# Designing a minibinder against Strongyloides ubiquitin-related modifier 1 homolog

The target was the ubiquitin-related modifier 1 homolog from Strongyloides.

Target sequence: MEVELQFGGGVEMIFNNQKSIKINLDNNKKWTVKDILEWLLENLMKDCETPEIFIVNGNVRPGILVLINDCDWEILDGVNTVINNNDVITFISTLHGG

Starting binder: MRERLGVSRREYRLFVRILMFYVRLLLKGKSREEAKKIVRRASRKLPKHLREFLIEEAFREVEKRDPKEIYEEYEKEELKFAEEEAQ

The predicted pose of the binder on its target:
Amino acid sequence: MEVELQFGGGVEMIFNNQKSIKINLDNNKKWTVKDILEWLLENLMKDCETPEIFIVNGNVRPGILVLINDCDWEILDGVNTVINNNDVITFISTLHGG
Amino acid sequence: MRERLGVSRREYRLFVRILMFYVRLLLKGKSREEAKKIVRRASRKLPKHLREFLIEEAFREVEKRDPKEIYEEYEKEELKFAEEEAQ
């Protein structure tokens, strides 16, 4: 299963200033946004010294917009939104605003 | 706009999210007809009265205006909601 992750507003600093990363996930399980956040912590962020600027307690830090194919996740199921093949997940931070 | 809509703060936040979703689809080149179908389908889990009212108000807001103008107008509101959740 391939998913595109997009980052903006400062979150991209965690990912070496990459604004877009394509990841491959195991097709043998259902993936929610929560599962993808956990995957990020264990894989792309395993050596991150300050994960709390993005992920806190299994959720995004307050002040981060989350879009699934341009749709705000609050319209969907939030952290429990199911992610499918070729979905695009966008994380936009307001780190510079506060 | 919240006052004009007569909705709660929570409902207004949802309106802005729906509006910006629709606007983003238009800015990426979707026709208005295609974008409306996509928005309605994605919003199907919302309570019926909110879905019917807020979606149609969002479509009406963009009906005679440039999507880019609306994006710039509501971008601050969208960011403000994210910052409010940080408290």

All structures and effects on binding described here were computed predictions, plausible but never measured.

## Helix 1 and helix 4

In trial 1, the binder variant Leu14Arg with Ile18Val showed a predicted affinity loss against the starting design, the first baseline. On binder helix 1, Ile18 had rested against target Ile75, and Leu14 had grazed it. The shorter valine hardly reached it and the arginine found no lasting partner, suggesting a loss of hydrophobic cover.

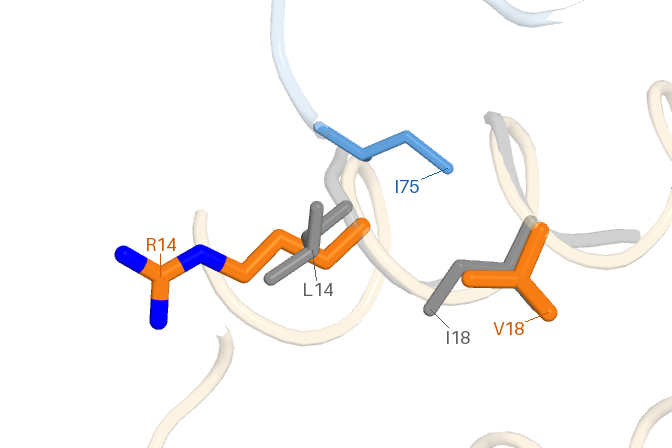
Leu14Arg and Ile18Val near target Ile75, with old side chains in gray, new ones in orange and target residues in blue. Only one of the repeated predictions is pictured each time, with dashes for its possible hydrogen bonds; the text goes by what most predictions agree on, which may be fewer bonds.

In trial 2, the Glu75Met mutant was predicted to be strongly affinity-enhancing, and it became the baseline. This helix 4 glutamate had made no stable contact, and methionine only brushed target Thr94. Elsewhere, binder Arg13 and Arg17 gained salt bridges to target Glu74, and binder Leu14 settled against target Ile75, while helix 4 lost its packing against target Leu65. Removing a negative charge near an acidic target may have helped, but the local contact hardly explained so large a gain.

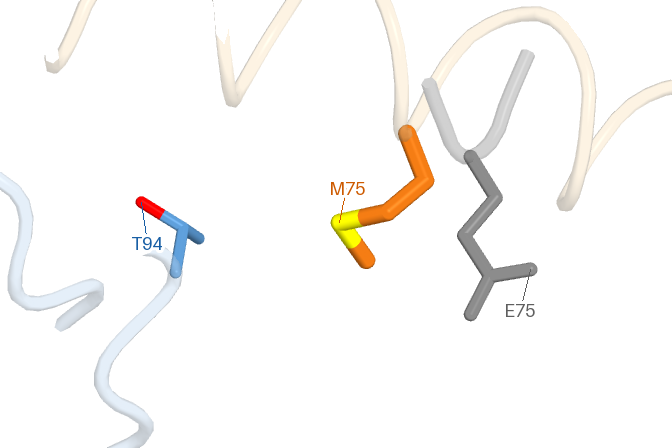
Glu75Met beside target Thr94.

In trial 3, Ala42Ile, Met75Asn, Ala82Leu and Ala86Tyr, placed in the baseline, seemed highly unfavorable to predicted binding. Binder Leu82 met target Gly63, Leu65 and Thr94, and binder Tyr86 met target Arg61, Pro62 and His96. However, the helix 2 isoleucine added nothing, the asparagine had no steady partner, and the bridges to target Glu74 disappeared. No single swap could be blamed.

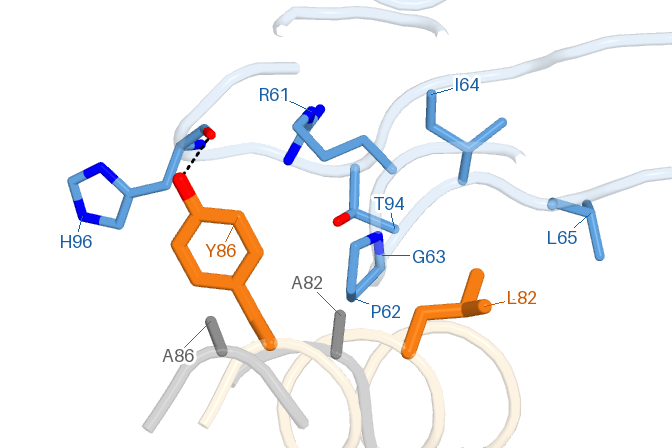
Ala82Leu and Ala86Tyr with target Arg61, Pro62, Gly63, Leu65, Thr94 and His96.

Applied to the baseline in trial 4, Ser43Thr strongly disfavored predicted binding. Either side chain on helix 2 only skimmed target Ile75, yet binder Leu14 lost its hold on that residue and the bridges to target Glu74 broke. Threonine's branch near the backbone may have disturbed the binder's helices, an indirect effect that the contacts could not confirm.

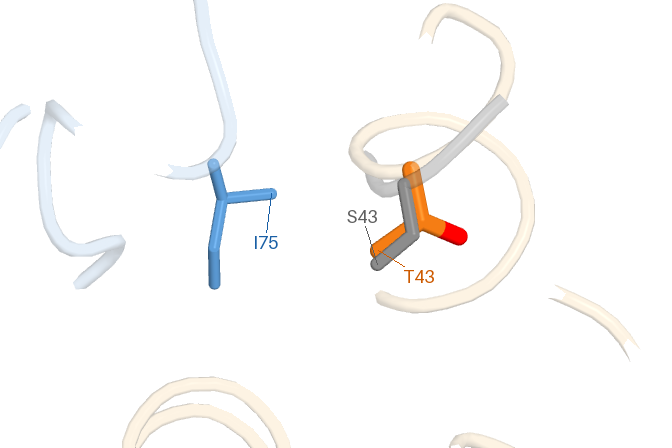
Ser43Thr near target Ile75.

In trial 5, the Ala82Lys variant gave a loss in predicted affinity. Alanine had lain against target Gly63 and Leu95, whereas lysine spread across target Gly63, Ile64, Leu65 and Thr94. The bridges to target Glu74 were again lost, and a charged side chain probably suited this largely nonpolar patch poorly.

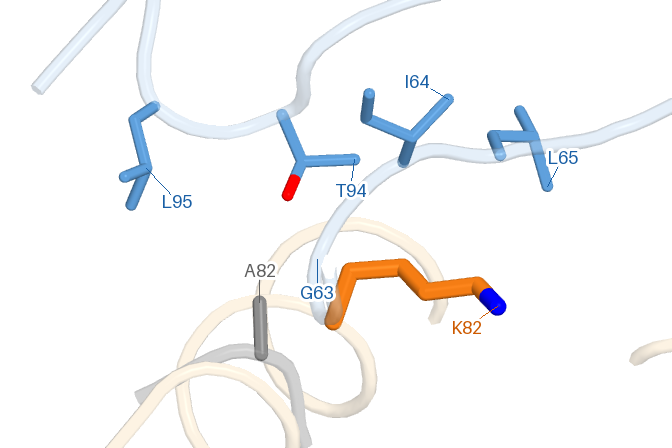
Ala82Lys with target Gly63, Ile64, Leu65, Thr94 and Leu95.

## The acidic stretch and the surface around target Thr94

In trial 6, the mutant carrying Arg24Asn and Lys45Asp was classed as strongly affinity-reducing in the prediction. Binder Arg24 had leaned on target Leu67 and hydrogen-bonded to the backbone of target Asp70, while Lys45, in a binder loop, had paired with target Asp77. The variant could not be placed reliably, plausibly because it had lost charge complementarity with this acidic surface.

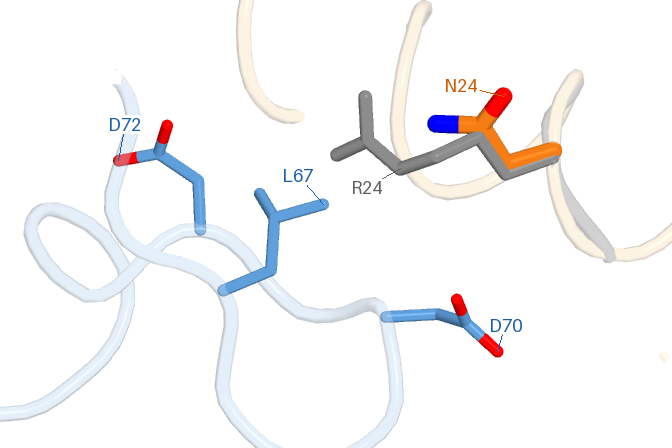
Arg24Asn, overlaid on the earlier pose, with target Leu67, Asp70 and Asp72.

In trial 7, Leu79Ile and Ala86Leu appeared favorable to modelled binding, and both joined Met75 in the baseline. Binder residue 79 moved its contact from target Leu95 to Thr94, and binder Leu86 sat against target Pro62, which alanine had only grazed. A closer nonpolar fit along helix 4 was a likely reason, though neither swap was tested alone.

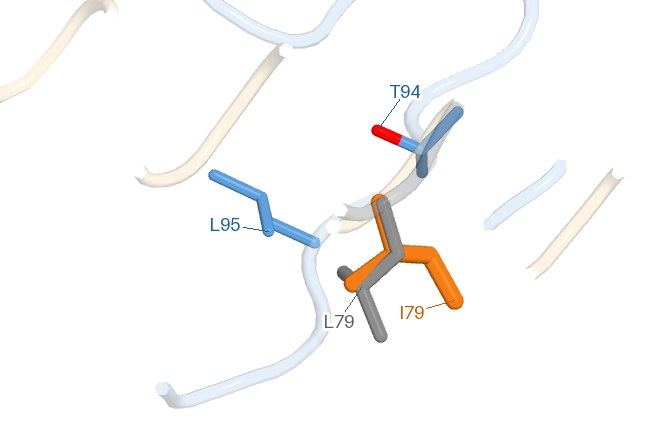
Leu79Ile with target Thr94 and Leu95.

Applied to this baseline in trial 8, Ile18Leu, Phe21Leu, Ser43Thr and Ile79Leu greatly weakened predicted binding. The binder shifted, and both new helix 1 leucines engaged target Ile75 less than their predecessors had, although binder Leu79 still met target Thr94. Ser43Thr had already been costly alone, so the leucines' share was uncertain.

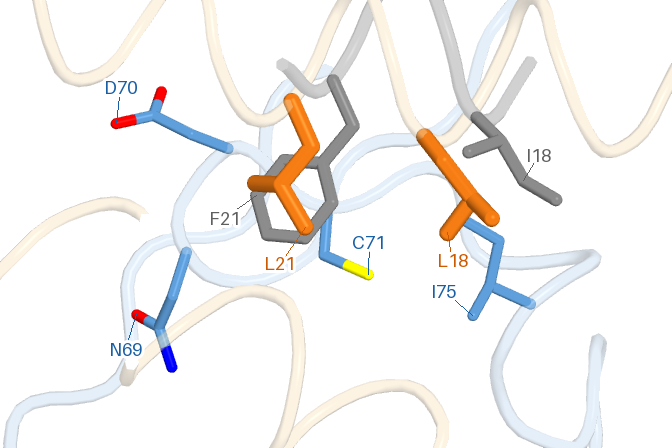
Phe21Leu and Ile18Leu with target Asn69, Asp70, Cys71 and Ile75.

In trial 9, the single variant Ala82Leu brought a predicted affinity loss. Leucine exchanged alanine's contact with target Leu95 for target Gly63, Leu65 and Thr94. Meanwhile, helix 1 lost its bridges to target Glu74, and binder Leu14 loosened from target Ile75. In this background, the local gain apparently did not repay the losses elsewhere.

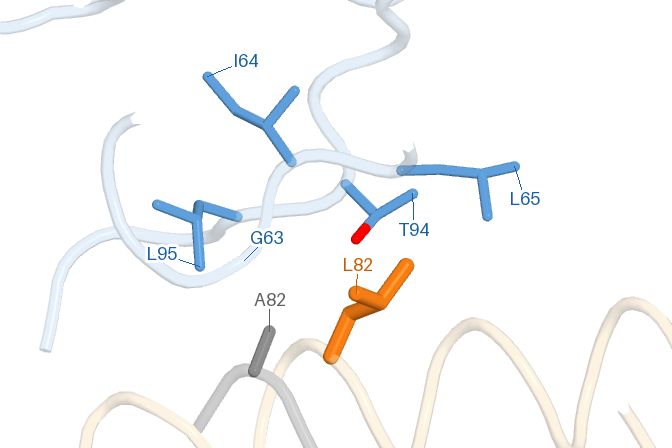
Ala82Leu with target Gly63, Ile64, Leu65, Thr94 and Leu95.

In trial 10, the mutant combining Ser43Thr and Glu83Arg was computed to be strongly affinity-reducing. Binder Glu83 had scarcely reached target Leu95, whereas arginine lay against it and hydrogen-bonded to the backbone of target Thr94. The bridges to target Glu74 vanished, as with Ser43Thr alone, leaving the arginine's own effect unknown.

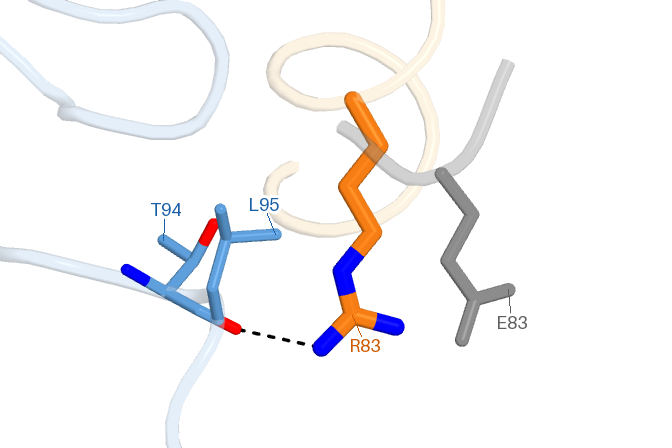
Glu83Arg with target Thr94 and Leu95.

In trial 11, Arg13Glu and Glu83Trp, placed in the baseline, looked highly unfavorable to predicted binding. Tryptophan covered target Pro62, Gly63 and Thr94 through His96, and hydrogen-bonded to that threonine. However, reversing the charge of binder Arg13 removed its bridge to target Glu74, and binder Arg17 lost its bridge there too. A broader footprint did not ensure a better prediction.

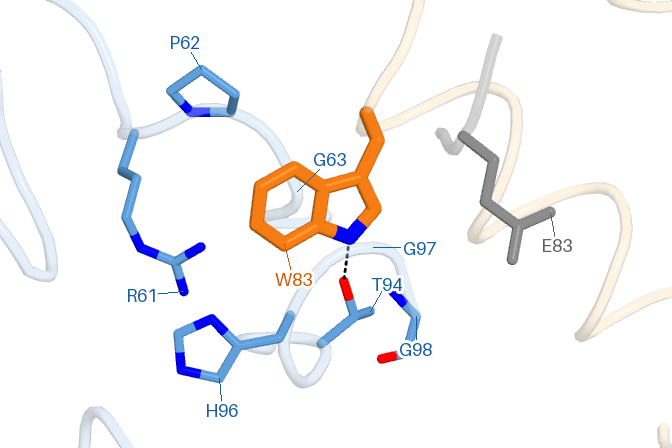
Glu83Trp, with the old binder overlaid on the new pose, near target Arg61, Pro62, Gly63, Thr94 and His96.

## The patch around target Gly63 and Leu65

Applied to the baseline in trial 12, Ile18Val and Ala82Leu disfavored predicted binding. Valine kept its contact with target Ile75 this time, and leucine again reached target Gly63, Leu65 and Thr94. The helix 1 losses matched those of trial 9, suggesting that valine did little to accommodate the leucine.

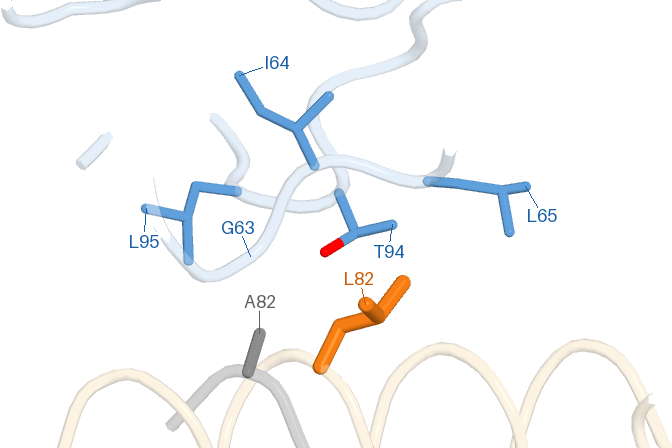
Ala82Leu beside target Gly63, Ile64, Leu65, Thr94 and Leu95.

In trial 13, the variant with Met20Leu, Phe53Leu, Ala82Leu and Leu86Ala gave a predicted affinity gain, and all four swaps entered the baseline. Binder Leu82 made the same contacts as in trial 12, and the bridges to target Glu74 were still lost, so they were evidently dispensable here. Binder Ala86 only skimmed target Arg61 through Gly63, while binder Leu20 on helix 1 and Leu53 on helix 3 had no lasting target contact.

Binder positions 82 and 86 lay about one helical turn apart, so shrinking one may have made room for enlarging the other. The swaps at binder positions 20 and 53 could equally have adjusted the fold, and the trial did not separate these explanations.

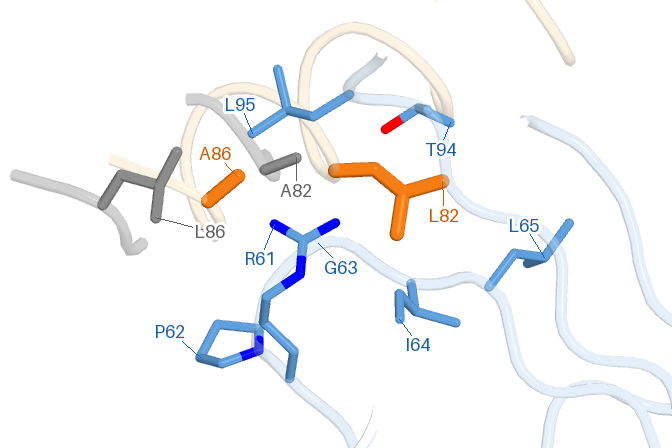
Ala82Leu and Leu86Ala with target Arg61 through Leu65, Thr94 and Leu95.

In trial 14, the Leu82Ile mutant was predicted to be affinity-reducing. Isoleucine touched the same target residues as leucine, but binder Glu85 lost its contact with target Pro62 and its hydrogen bond to the backbone of target Gly63. Branching closer to the backbone may have altered how the end of helix 4 sat.

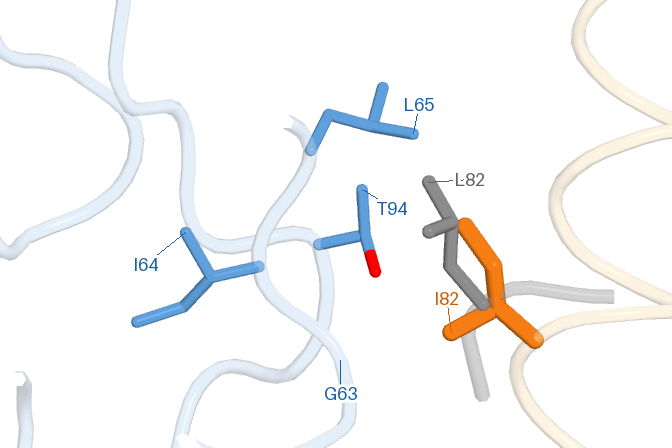
Leu82Ile with target Gly63, Ile64, Leu65 and Thr94.

In trial 15, Arg24Glu, Lys28Leu, Ala42Lys and Glu85Phe together seemed very unfavorable to modelled binding. No trustworthy arrangement of the complex emerged. Binder Arg24 and Lys28 had held target Asp70 through a hydrogen bond and a salt bridge, respectively, and binder Glu85 had bonded to target Gly63. Removing these polar links and putting an acid near target Asp70 probably contributed.

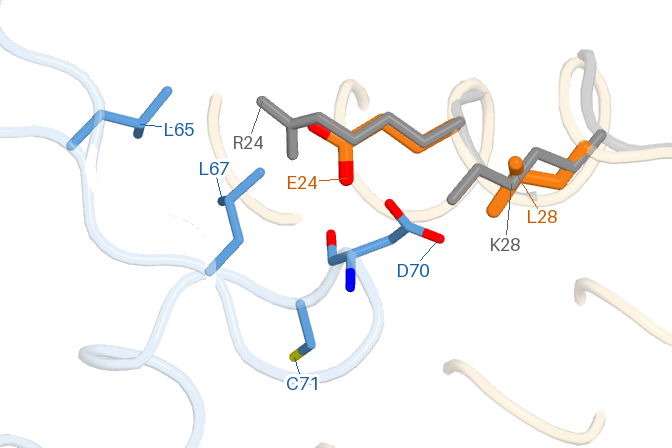
Arg24Glu and Lys28Leu, overlaid on the earlier pose, with target Leu65, Leu67, Asp70 and Cys71.

Applied to the baseline in trial 16, Leu82Val strongly disfavored predicted binding. Valine touched target Gly63 and Leu95 but gave up target Leu65 and Thr94, and binder Glu85 lost the same contacts as in trial 14. Valine shared isoleucine's branching with less reach, which could explain the larger loss.

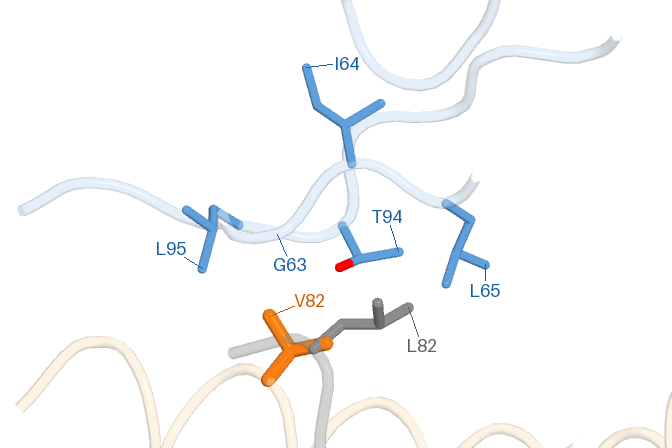
Leu82Val with target Gly63, Ile64, Leu65, Thr94 and Leu95.

## The target's Asp70 loop and Ile75 helix

In trial 17, the variant Phe21Met with Arg24Tyr showed a large predicted affinity loss. The binder adopted a different pose, with its residue 21 moving from target Asp70 and Cys71 to Leu65, and its residue 24 from target Leu67 and Asp70 to Ile92 and Thr94. The original pair had presumably helped position helix 1.

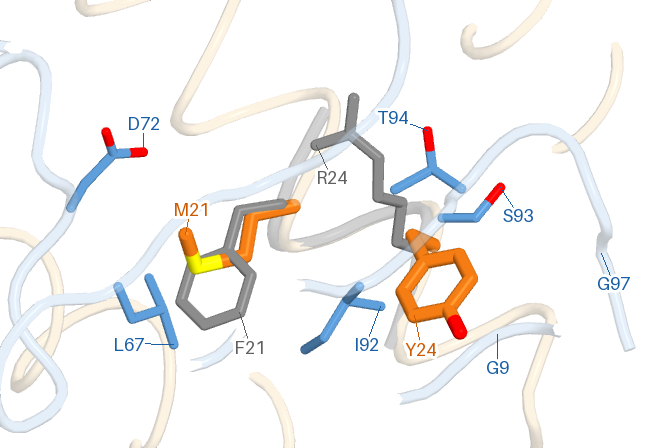
Phe21Met and Arg24Tyr, with the old binder overlaid on the new pose, near target Leu67, Asp72, Ile92 and Thr94.

In trial 18, the mutant carrying Ile18Tyr and Leu46Trp was predicted to be roughly affinity-neutral, and it was not kept. Tyrosine preserved the contact with target Ile75, and the loop tryptophan hydrogen-bonded to the backbone of target Glu74. Binder Lys45 switched from target Asp77 to Glu74, while binder Glu85 lost its hydrogen bond. Gains and losses may have cancelled.

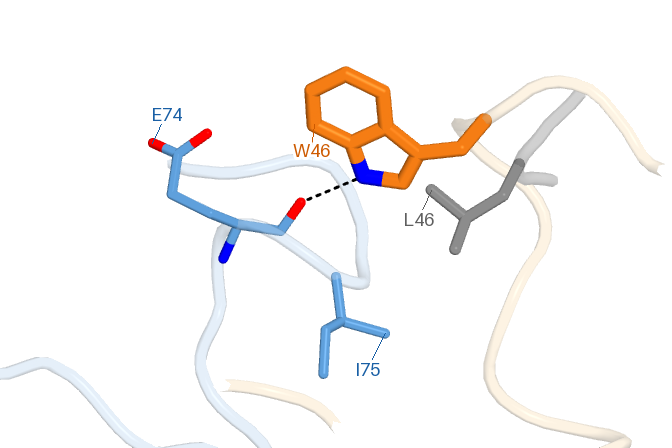
Leu46Trp with target Glu74 and Ile75.

In trial 19, Arg24His and Leu46Lys, placed in the baseline, appeared unfavorable to predicted binding. Lysine bonded to the backbone of target Glu74 and lay against target Ile75. Histidine still touched target Asp70 but lacked arginine's hydrogen bond there and its contact with target Leu67, and binder Lys28 no longer nestled against the aspartate. The looser hold on this loop probably outweighed the additions.

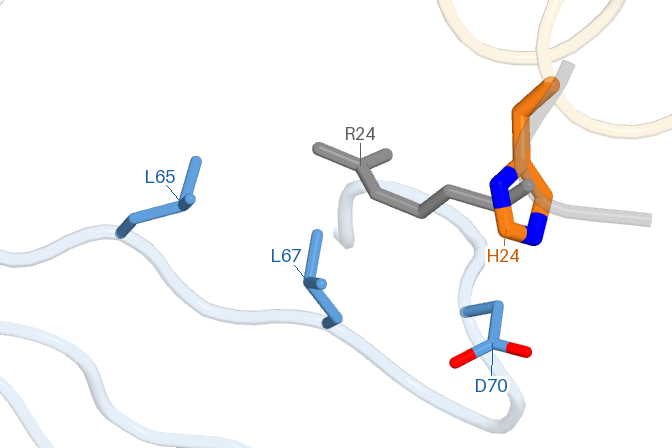
Arg24His with target Leu65, Leu67 and Asp70.

## The whole interface

The best design was the baseline from trial 13, differing from the start by Met20Leu, Phe53Leu, Glu75Met, Leu79Ile and Ala82Leu. Its predicted binding was far better than the starting design's, and its interface was modelled with confidence.

Final binder: MRERLGVSRREYRLFVRILLFYVRLLLKGKSREEAKKIVRRASRKLPKHLRELLIEEAFREVEKRDPKEIYEEYMKEEIKFLEEEAQ

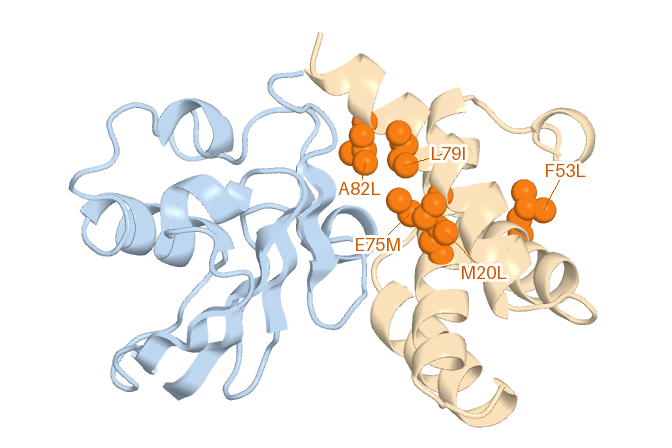
The final complex, with the target in pale blue, the binder in pale orange and side chains that differ from the start as orange spheres.

The predictions favored basic binder residues facing the target's acids: Arg17 at target Asp72, Arg24 and Lys28 at target Asp70, and Lys45 at target Asp77. They also favored substantial hydrophobic side chains on helix 1, with binder Phe21 against target Asp70 and Cys71, and binder Ile18 against target Ile75, where tyrosine was tolerated in one combination.

On binder helix 4, they favored methionine over glutamate at position 75, despite its slight contact. Leucine suited binder position 82, over target Gly63, Leu65 and Thr94, but only in the background containing binder Leu20, Leu53 and Ala86. Nearby, binder Glu85 supplied a hydrogen bond to the target backbone.

The predictions disfavored threonine at binder position 43, and lysine, isoleucine or valine at binder position 82. Every combination that replaced binder Arg24 or Phe21 also fared worse, as did those that turned a basic interface residue acidic.